The surface this binder covers is a largely nonpolar stretch of strand and loop, running out into a proline-containing tail, with polar and charged side chains around its rim. It belongs to the molybdopterin synthase sulfur carrier subunit from Bryopsida. Every structure and every verdict on binding here is computed, and none is measured.

The target sequence is: MEGSQQEYVGSGKEKVGEVQALLFAKAQELAGVSQITLEIQKGWTTANCFEAVMTKYPALKAIRSCMMVALNHDYVTEPVAVKDGDELALIPPISGG

Our starting binder, a helical miniprotein of 63 residues, is: PNPGDSPEDVRIAEGALRFYNENPEVPAAEIMAKLTPKQQKIFVREYMKLAEEYDRKYLGGNQ

Predicted starting complex, target first:
């Protein structure tokens, strides 16, 4: 058979890289890690990455509403496309309490 | 010549960062909408410096 078959080509759900999610302050405390490697698919945005982190570390859901998100040190308010090698920082308030 | 941060941008970004940390119920988007893109970059950078110190002091992380 053709070993090099090809549905692998042009599909929308292929893995196309990795994004590093960086966790700070309370987020690091709740997750127990400072960094998570996320496998991304074509068309993923910062929103997809954020939800993937919440799924992997459900304890973070307790503070999801107060976290801001930055992509490569740039604050993002709308979903933004991600690519291999990007860094997504999850930034909760530090002295909230 | 380098563009370093202007003192005014730094002061504004640091003030916004203090406000963010002191007011967790305020949506981050409202705070950031008052900043220019340069000020937002300073905000995030200063956040990370502050968070690194916090993480080292309270979480026993690597230095």
């Amino acid at each position: 058979m053709e070993g090099s078959q090809q549905e692998y080509v042009g599909s929308g759900k292929e893995k196309v890289g990795e994004v590093q999610a960086l966790l700070f302050a309370k987020a690091q405390e709740l997750a127990g890690v400072s960094q998570i490697t996320l496998e991304i698919q074509k068309g993923w945005t910062t929103a997809n990455c954020f939800e993937a982190v919440m799924t992997k570390y459900p304890a973070l859901k307790a503070i999801r509403s107060c976290m801001m998100v930055a992509l490569n040190h740039d604050y993002v308010t709308e979903p933004v496309a991600v690519k291999d090698g990007d860094e997504l920082a999850l930034i909760p308030p530090i002295s909230g309490g | 010549p380098n563009p370093g941060d202007s003192p005014e941008d730094v002061r504004i970004a640091e003030g916004a960062l203090r406000f963010y940390n002191e007011n967790p119920e305020v949506p981050a988007a409202e705070i950031m909408a008052k900043l220019t893109p340069k000020q937002q970059k300073i905000f995030v950078r200063e956040y990370m410096k502050l968070a690194e110190e916090y993480d080292r002091k309270y979480l026993g992380g690597n230095q």

The binder's first helix meets the target's tail, Ile91 to Ile94. Its second lies over the target's Met68 and Tyr75, and its third runs past the target's Asp74, His73 and Phe24 toward Gln28. We compare each mutant with the reference, the best design so far, beginning with this one.

## Mutant 1: positions 20, 21 and 47

Think of tyrosine 20 to leucine, asparagine 21 to threonine and tyrosine 47 to valine as a large predicted downgrade to binding. The binder can no longer be placed reliably. All three original residues hydrogen-bond to the target's backbone, and the tyrosines also cover its Pro92 and nearby nonpolar residues. Smaller side chains may leave that surface unfilled, but we cannot separate their effects.

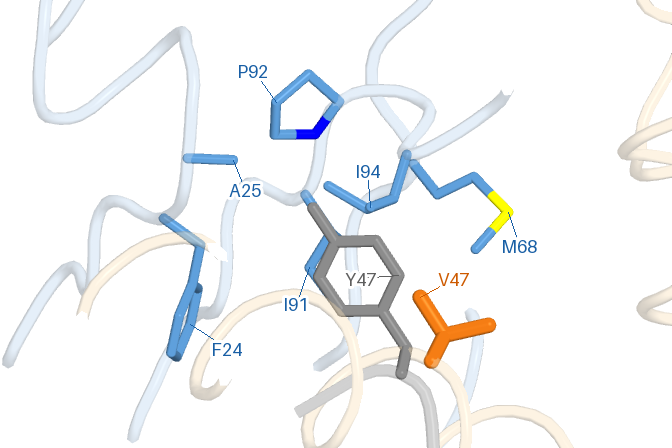
Tyrosine 47 to valine near the target's Phe24, Ile91 and Pro92, with the old side chain gray, the new one orange and target residues blue. Only one of the repeated predictions is pictured each time, with dashes for its possible hydrogen bonds; only those that persist from model to model count as bonds in the text.

## Mutant 2: positions 29, 47 and 51

With alanine 29 to leucine, tyrosine 47 to glutamine and alanine 51 to tyrosine, predicted affinity falls sharply. No dependable complex emerges. In the reference, binder positions 47 and 51 both touch the target's Phe24, while 29 only grazes its Tyr75. Removing one ring and adding another may disturb the fit around Phe24, though no mutation is tested alone.

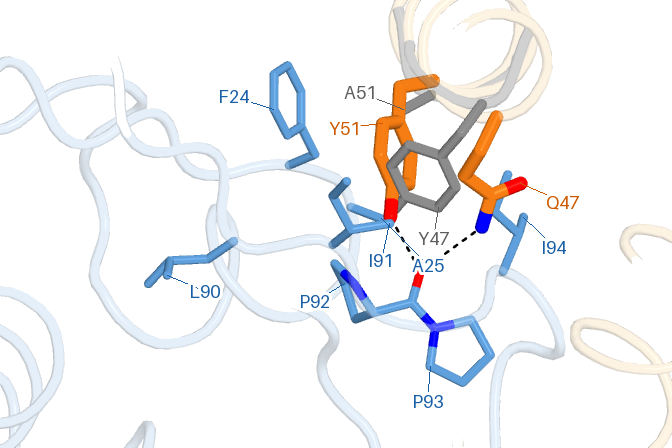
Tyrosine 47 to glutamine and alanine 51 to tyrosine, with the target's Phe24, Ala25 and Ile94.

## Mutant 3: positions 20, 21 and 50

The binder is changed by tyrosine 20 to tryptophan, asparagine 21 to proline and leucine 50 to alanine. What follows for predicted binding is impairment. Tryptophan still covers the target's Met68, Pro92 and Pro93, but the hydrogen bonds from binder positions 20 and 21 vanish. Alanine scarcely reaches the target's Ile94, and the binder's Pro24 leaves Pro93. Together these suggest a looser hold on the tail.

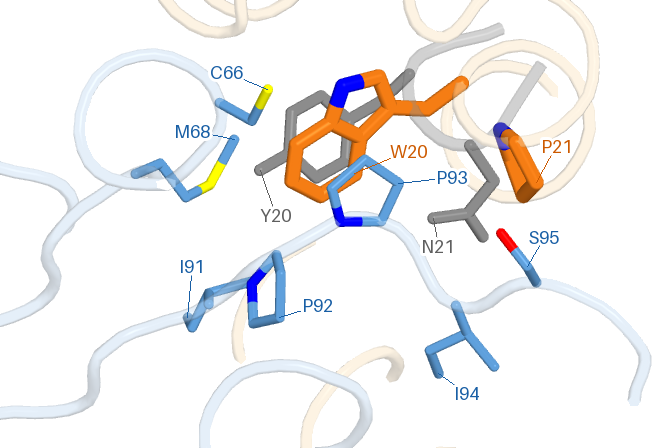
Tyrosine 20 to tryptophan and asparagine 21 to proline, with the target's Met68, Pro93 and Ile94.

## Mutant 4: position 21

On this prediction, asparagine 21 to serine would make binding weaker. Asparagine rests against the target's Ile94 and hydrogen-bonds to its backbone, whereas serine only brushes the neighboring Ser95. The binder's Tyr20 also loses its bond to the target's Met68. Serine is polar too, but apparently too short for the job.

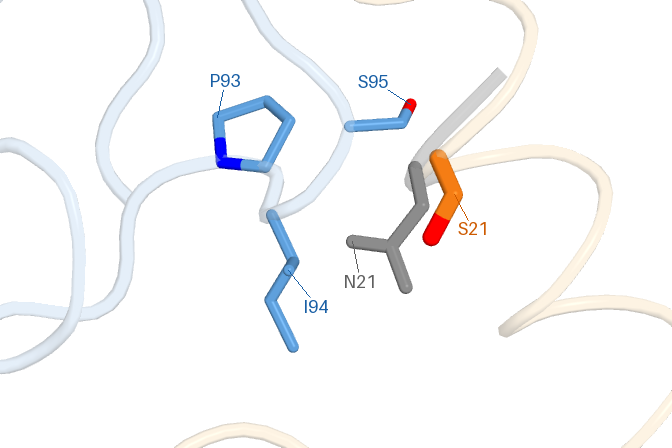
Asparagine 21 to serine, with the target's Pro93, Ile94 and Ser95.

## Mutant 5: position 43

In the model, phenylalanine 43 to leucine appears to be neutral for binding. Either side chain lies against the target's Met68, so this contact seems to need no aromatic ring. We keep the reference.

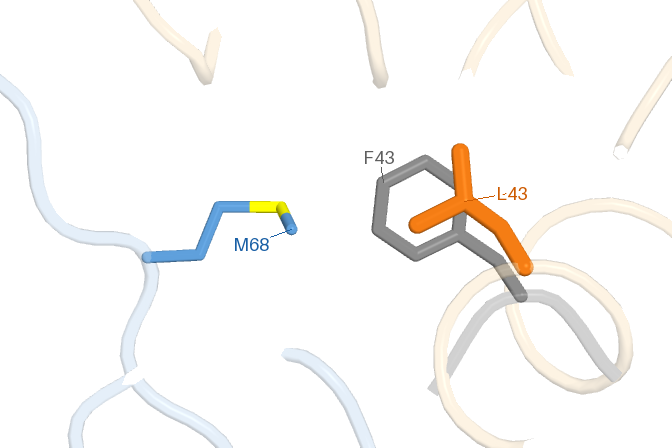
Phenylalanine 43 to leucine, with the target's Met68.

## Mutant 6: position 29

When alanine 29 to methionine is applied, predicted binding persists about unchanged. Like alanine, methionine only skims the target's Tyr75, so its extra length finds no real use. Alanine stays.

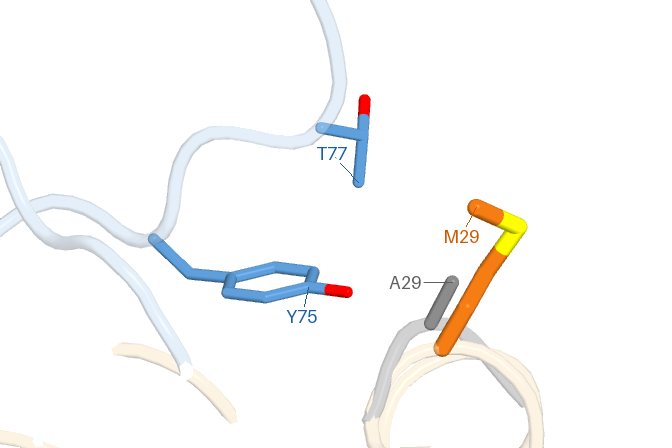
Alanine 29 to methionine, with the target's Tyr75 and Thr77.

## Mutant 7: positions 20, 32 and 40

Think of tyrosine 20 to histidine, methionine 32 to leucine and glutamine 40 to methionine as a severe downgrade to modelled binding. The binder's placement becomes uncertain. In the reference, its residues 32 and 40 touch the target's Tyr75. Histidine puts a smaller, more polar ring where tyrosine meets the target's prolines, a plausible cause that this mutant cannot isolate.

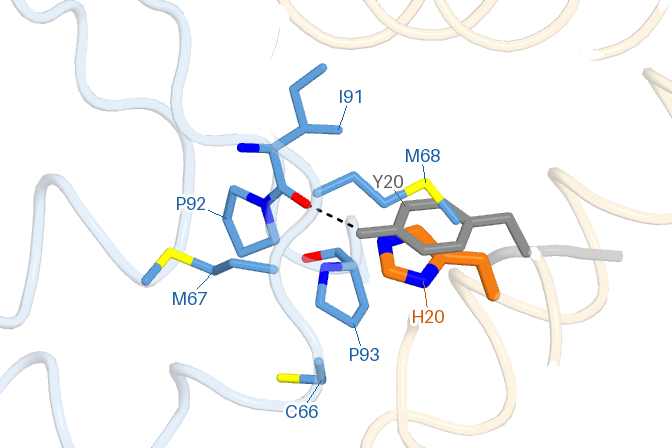
Tyrosine 20 to histidine, with the target's Met68, Pro92 and Pro93.

## Mutant 8: positions 29, 47 and 59

With alanine 29 to leucine, tyrosine 47 to phenylalanine and leucine 59 to proline, affinity is expected to drop steeply. We get no trustworthy arrangement to inspect. Phenylalanine lacks the hydroxyl for bonding to the target's Pro92 backbone, and proline may distort the helix end that meets its Gln28 and Glu29. Any of the three could contribute.

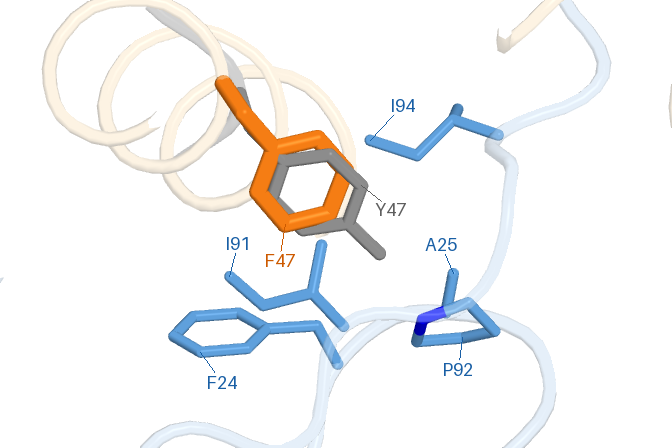
Tyrosine 47 to phenylalanine, with the target's Phe24, Ile91 and Pro92.

## Mutant 9: positions 40, 44 and 50

The binder is changed by glutamine 40 to methionine, valine 44 to serine and leucine 50 to phenylalanine. What follows is heavy predicted impairment, with no convincing docked structure. The original residues touch the target's Tyr75, His73 and Ile94, respectively. Serine gives up nonpolar bulk and phenylalanine might crowd the tail, but both explanations are guesses.

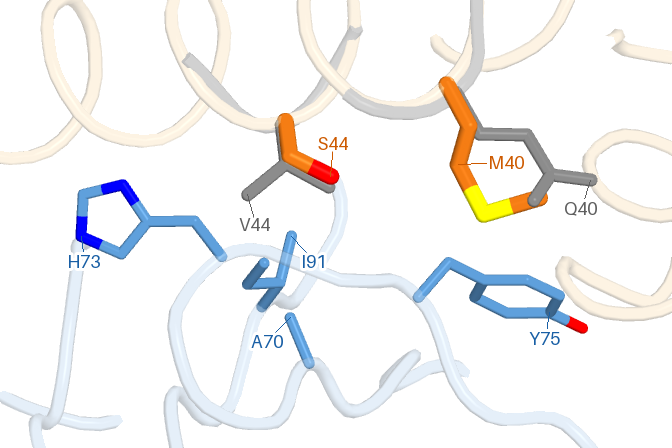
Valine 44 to serine and glutamine 40 to methionine, laid onto the reference's pose, with the target's His73 and Tyr75.

## Mutant 10: position 21

On this prediction, asparagine 21 to tryptophan would weaken binding. Tryptophan touches the target's Ile94, and a backbone hydrogen bond forms with Ser95, but the bond to Ile94 is gone. Elsewhere, the binder's third helix gains contacts with the target's Ala89 and Phe24 and loses one with Ala25, while its Tyr20 gives up bonds to Met68 and Ile91. Serine and tryptophan both forfeit the Ile94 bond, which suggests that asparagine's amide is what counts.

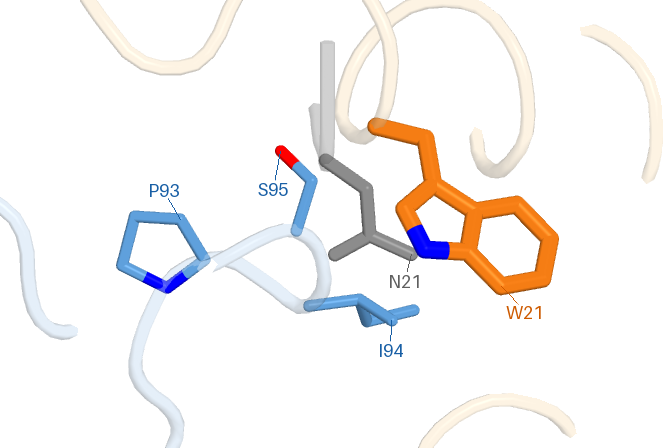
Asparagine 21 to tryptophan, with the target's Pro93, Ile94 and Ser95.

## Mutant 11: position 20

In the model, tyrosine 20 to phenylalanine appears to boost binding. The hydrogen bonds to the target's Cys66, Met68 and Ile91 backbone disappear, while the ring lies against Met68, Ile91, Pro92 and Pro93. A buried hydroxyl must shed its water, and here its bonds may not repay that cost. This mutant becomes the reference.

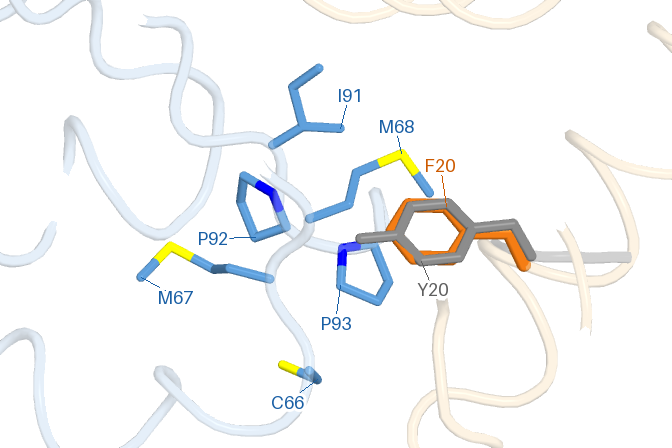
Tyrosine 20 to phenylalanine, with the target's Cys66, Met68, Ile91 and Pro92.

## Mutant 12: position 20

When phenylalanine 20 to valine is applied, predicted binding weakens drastically. The binder loses any well-defined position. Valine is nonpolar, but probably too small to span the target surface from Met68 to Pro93. With the earlier leucine, histidine and tryptophan mutants, this points to a phenyl-sized ring, although those three carried other mutations.

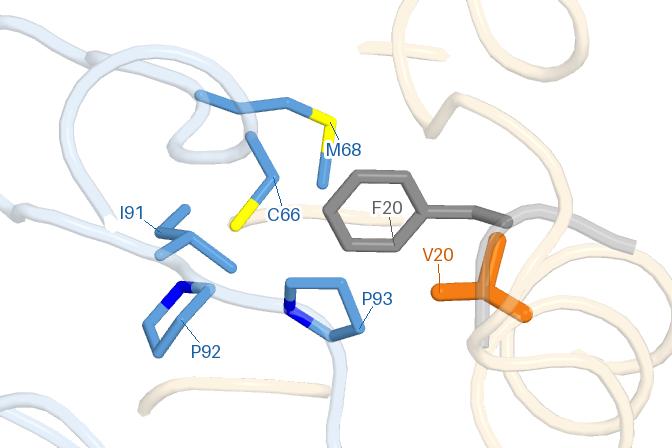
Phenylalanine 20 to valine, with the target's Met68, Ile91, Pro92 and Pro93.

## Mutant 13: positions 28, 51 and 59

Think of alanine 28 to glycine, alanine 51 to tyrosine and leucine 59 to alanine as a predicted downgrade to binding. The new tyrosine keeps the target's Phe24, reaches Ala25 and Ile94, and hydrogen-bonds to Gln28. However, glycine hardly meets the target's Met68, alanine 59 makes no lasting contact, and the binder's Tyr54 and Asp55 both let go of Ala25. The losses seem to outweigh the additions.

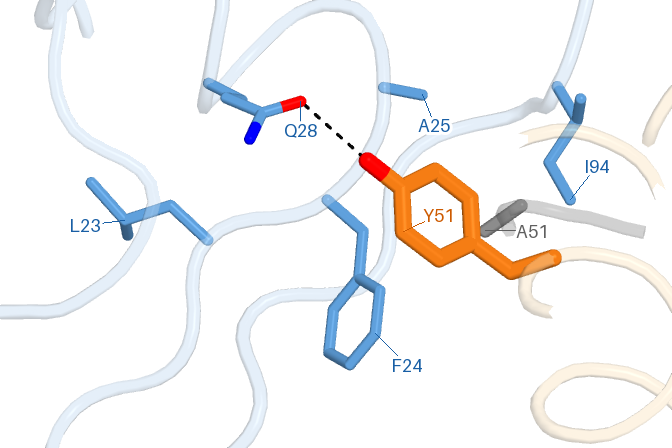
Alanine 51 to tyrosine, with the target's Phe24, Ala25, Gln28 and Ile94.

## Mutant 14: positions 48, 54 and 60

With methionine 48 to arginine, tyrosine 54 to histidine and glycine 60 to lysine, predicted affinity increases. Arginine keeps methionine's contacts with the target's Phe24 and His73, adding a hydrogen bond to His73 and a salt bridge to Glu87. Its long stem and charged tip suit a nonpolar patch with an acidic edge.

Histidine stays on the target's Ile94 and trades Ala25 for a bond to the Ser95 backbone, while lysine finds no steady partner. The binder's Asp55 gains a bond to the target's Gln28, and its Leu59 leaves Glu29. The salt bridge is an attractive explanation, but it is not isolated. All three mutations enter the reference.

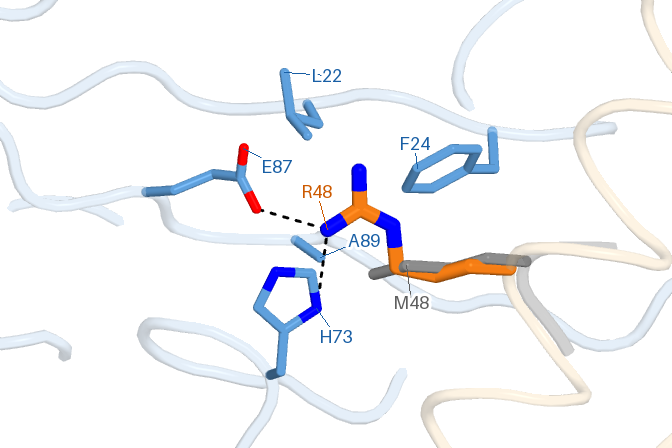
Methionine 48 to arginine, with the target's Phe24, His73 and Glu87.

## Mutant 15: positions 32, 47 and 61

The binder is changed by methionine 32 to leucine, tyrosine 47 to aspartate and glycine 61 to threonine. What follows for predicted binding is enhancement. Leucine keeps the target's Met68 and Tyr75, and threonine has no stable contact. Aspartate touches Met68 and Ile91, giving up tyrosine's reach to Phe24, Pro92 and Ile94.

The interface rearranges. The binder's Ala28 forms a backbone-to-backbone bond with the target's Ser65, and its Val44 reaches Met68. Its Arg48 gains Ile91 but loses the His73 bond, and its Phe20 leaves Met68 and Ile91. Perhaps the binder settles differently, since an acid beside nonpolar residues hardly explains the gain. Tyr47 is evidently replaceable in this setting, despite the earlier mutants. We carry all three mutations forward.

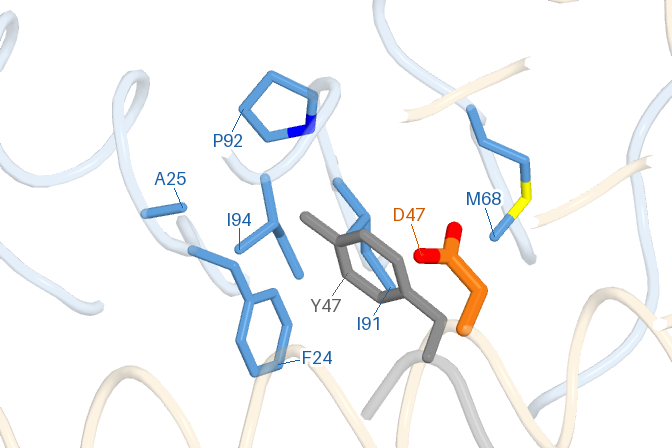
Tyrosine 47 to aspartate, with the target's Phe24, Met68, Ile91 and Pro92.

## Mutant 16: position 14

On this prediction, glutamate 14 to methionine would make binding essentially no different. Neither residue, on the binder's first helix, engages the target consistently, which fits the result. The reference keeps glutamate.

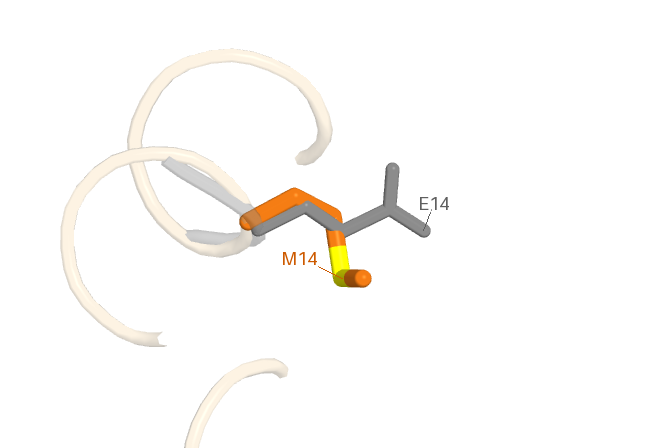
Glutamate 14 to methionine, with no target residue near enough to draw.

## Mutant 17: position 60

In the model, lysine 60 to glycine appears to boost binding. Neither residue holds the target, but the binder's neighboring Thr61 now touches and hydrogen-bonds to the target's Gln28, and its Pro24 reaches Gly97. Glycine may let the loop turn toward the target. This reversion becomes the reference, and suggests that lysine was only a passenger in mutant 14.

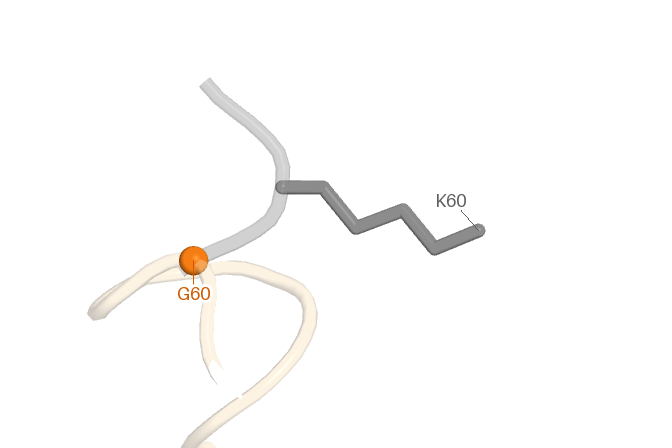
Lysine 60 to glycine, with no target residue near enough to draw.

## Mutant 18: position 59

When leucine 59 to methionine is applied, predicted binding weakens greatly. Leucine nestles against the target's Ala25, Gln28 and Glu29, whereas methionine keeps no consistent contact. The binder's Asp55 and Thr61 also lose their bonds to Gln28. Leucine's branched shape may seat this end of the helix, consistent with the poorer mutants carrying proline or alanine here.

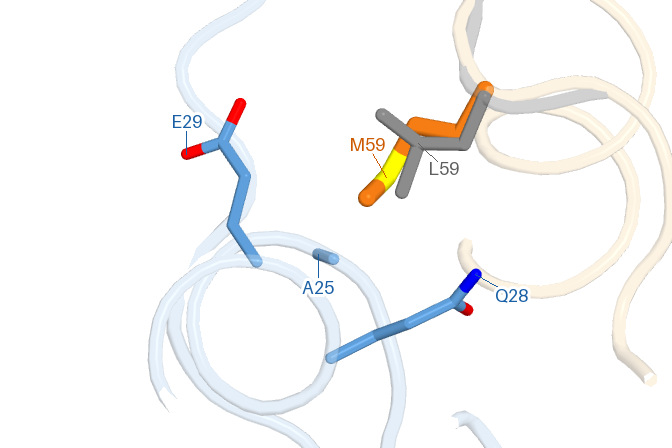
Leucine 59 to methionine, with the target's Ala25, Gln28 and Glu29.

## What this target wants

The best design is mutant 17, predicted to bind far better than the start, with a confidently modelled interface. It carries Phe20, Leu32, Asp47, Arg48, His54 and Thr61, with glycine restored at 60.

Its sequence is: PNPGDSPEDVRIAEGALRFFNENPEVPAAEILAKLTPKQQKIFVREDRKLAEEHDRKYLGTNQ

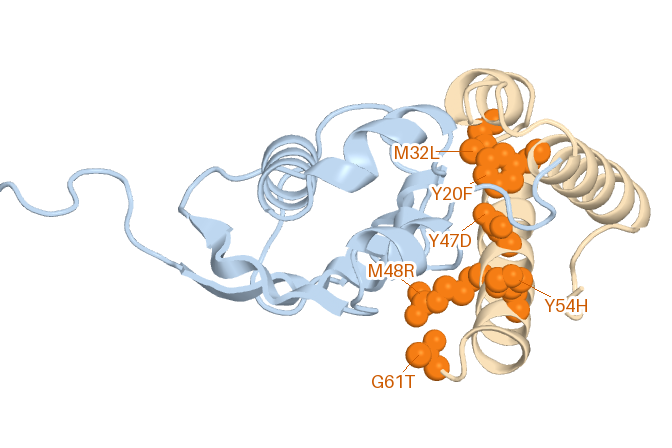
The final complex, with the target pale blue, the binder pale orange and side chains that differ from the start as orange spheres.

At the target's tail, the predictions favor a phenyl ring at binder position 20, over Pro92 and Pro93, and asparagine at 21, bonding to the Ile94 backbone. At the other end, they favor the binder's Leu59 against the target's Ala25, Gln28 and Glu29, with a flexible glycine at 60 and the binder's Asp55 and Thr61 bonding to Gln28. Single mutations support the choices at 20, 21, 59 and 60.

In between, the favored design covers the target's Met68 and Tyr75 with modest nonpolar side chains at binder positions 28, 32 and 44. It pairs the target's Asp74 and Glu87 with its own Lys41 and Arg48, and keeps a small Ala51 against Phe24. These choices, like Asp47 and His54, are supported only as part of the whole.

The predictions argue against shrinking the ring at binder position 20, giving up the amide at 21, or replacing Leu59, even with something as similar as methionine. They offer no reward for methionine at 14 or 29. And they favor hydrogen bonds selectively: keep the one from the binder's Asn21, but leave the hydroxyl off the ring at 20.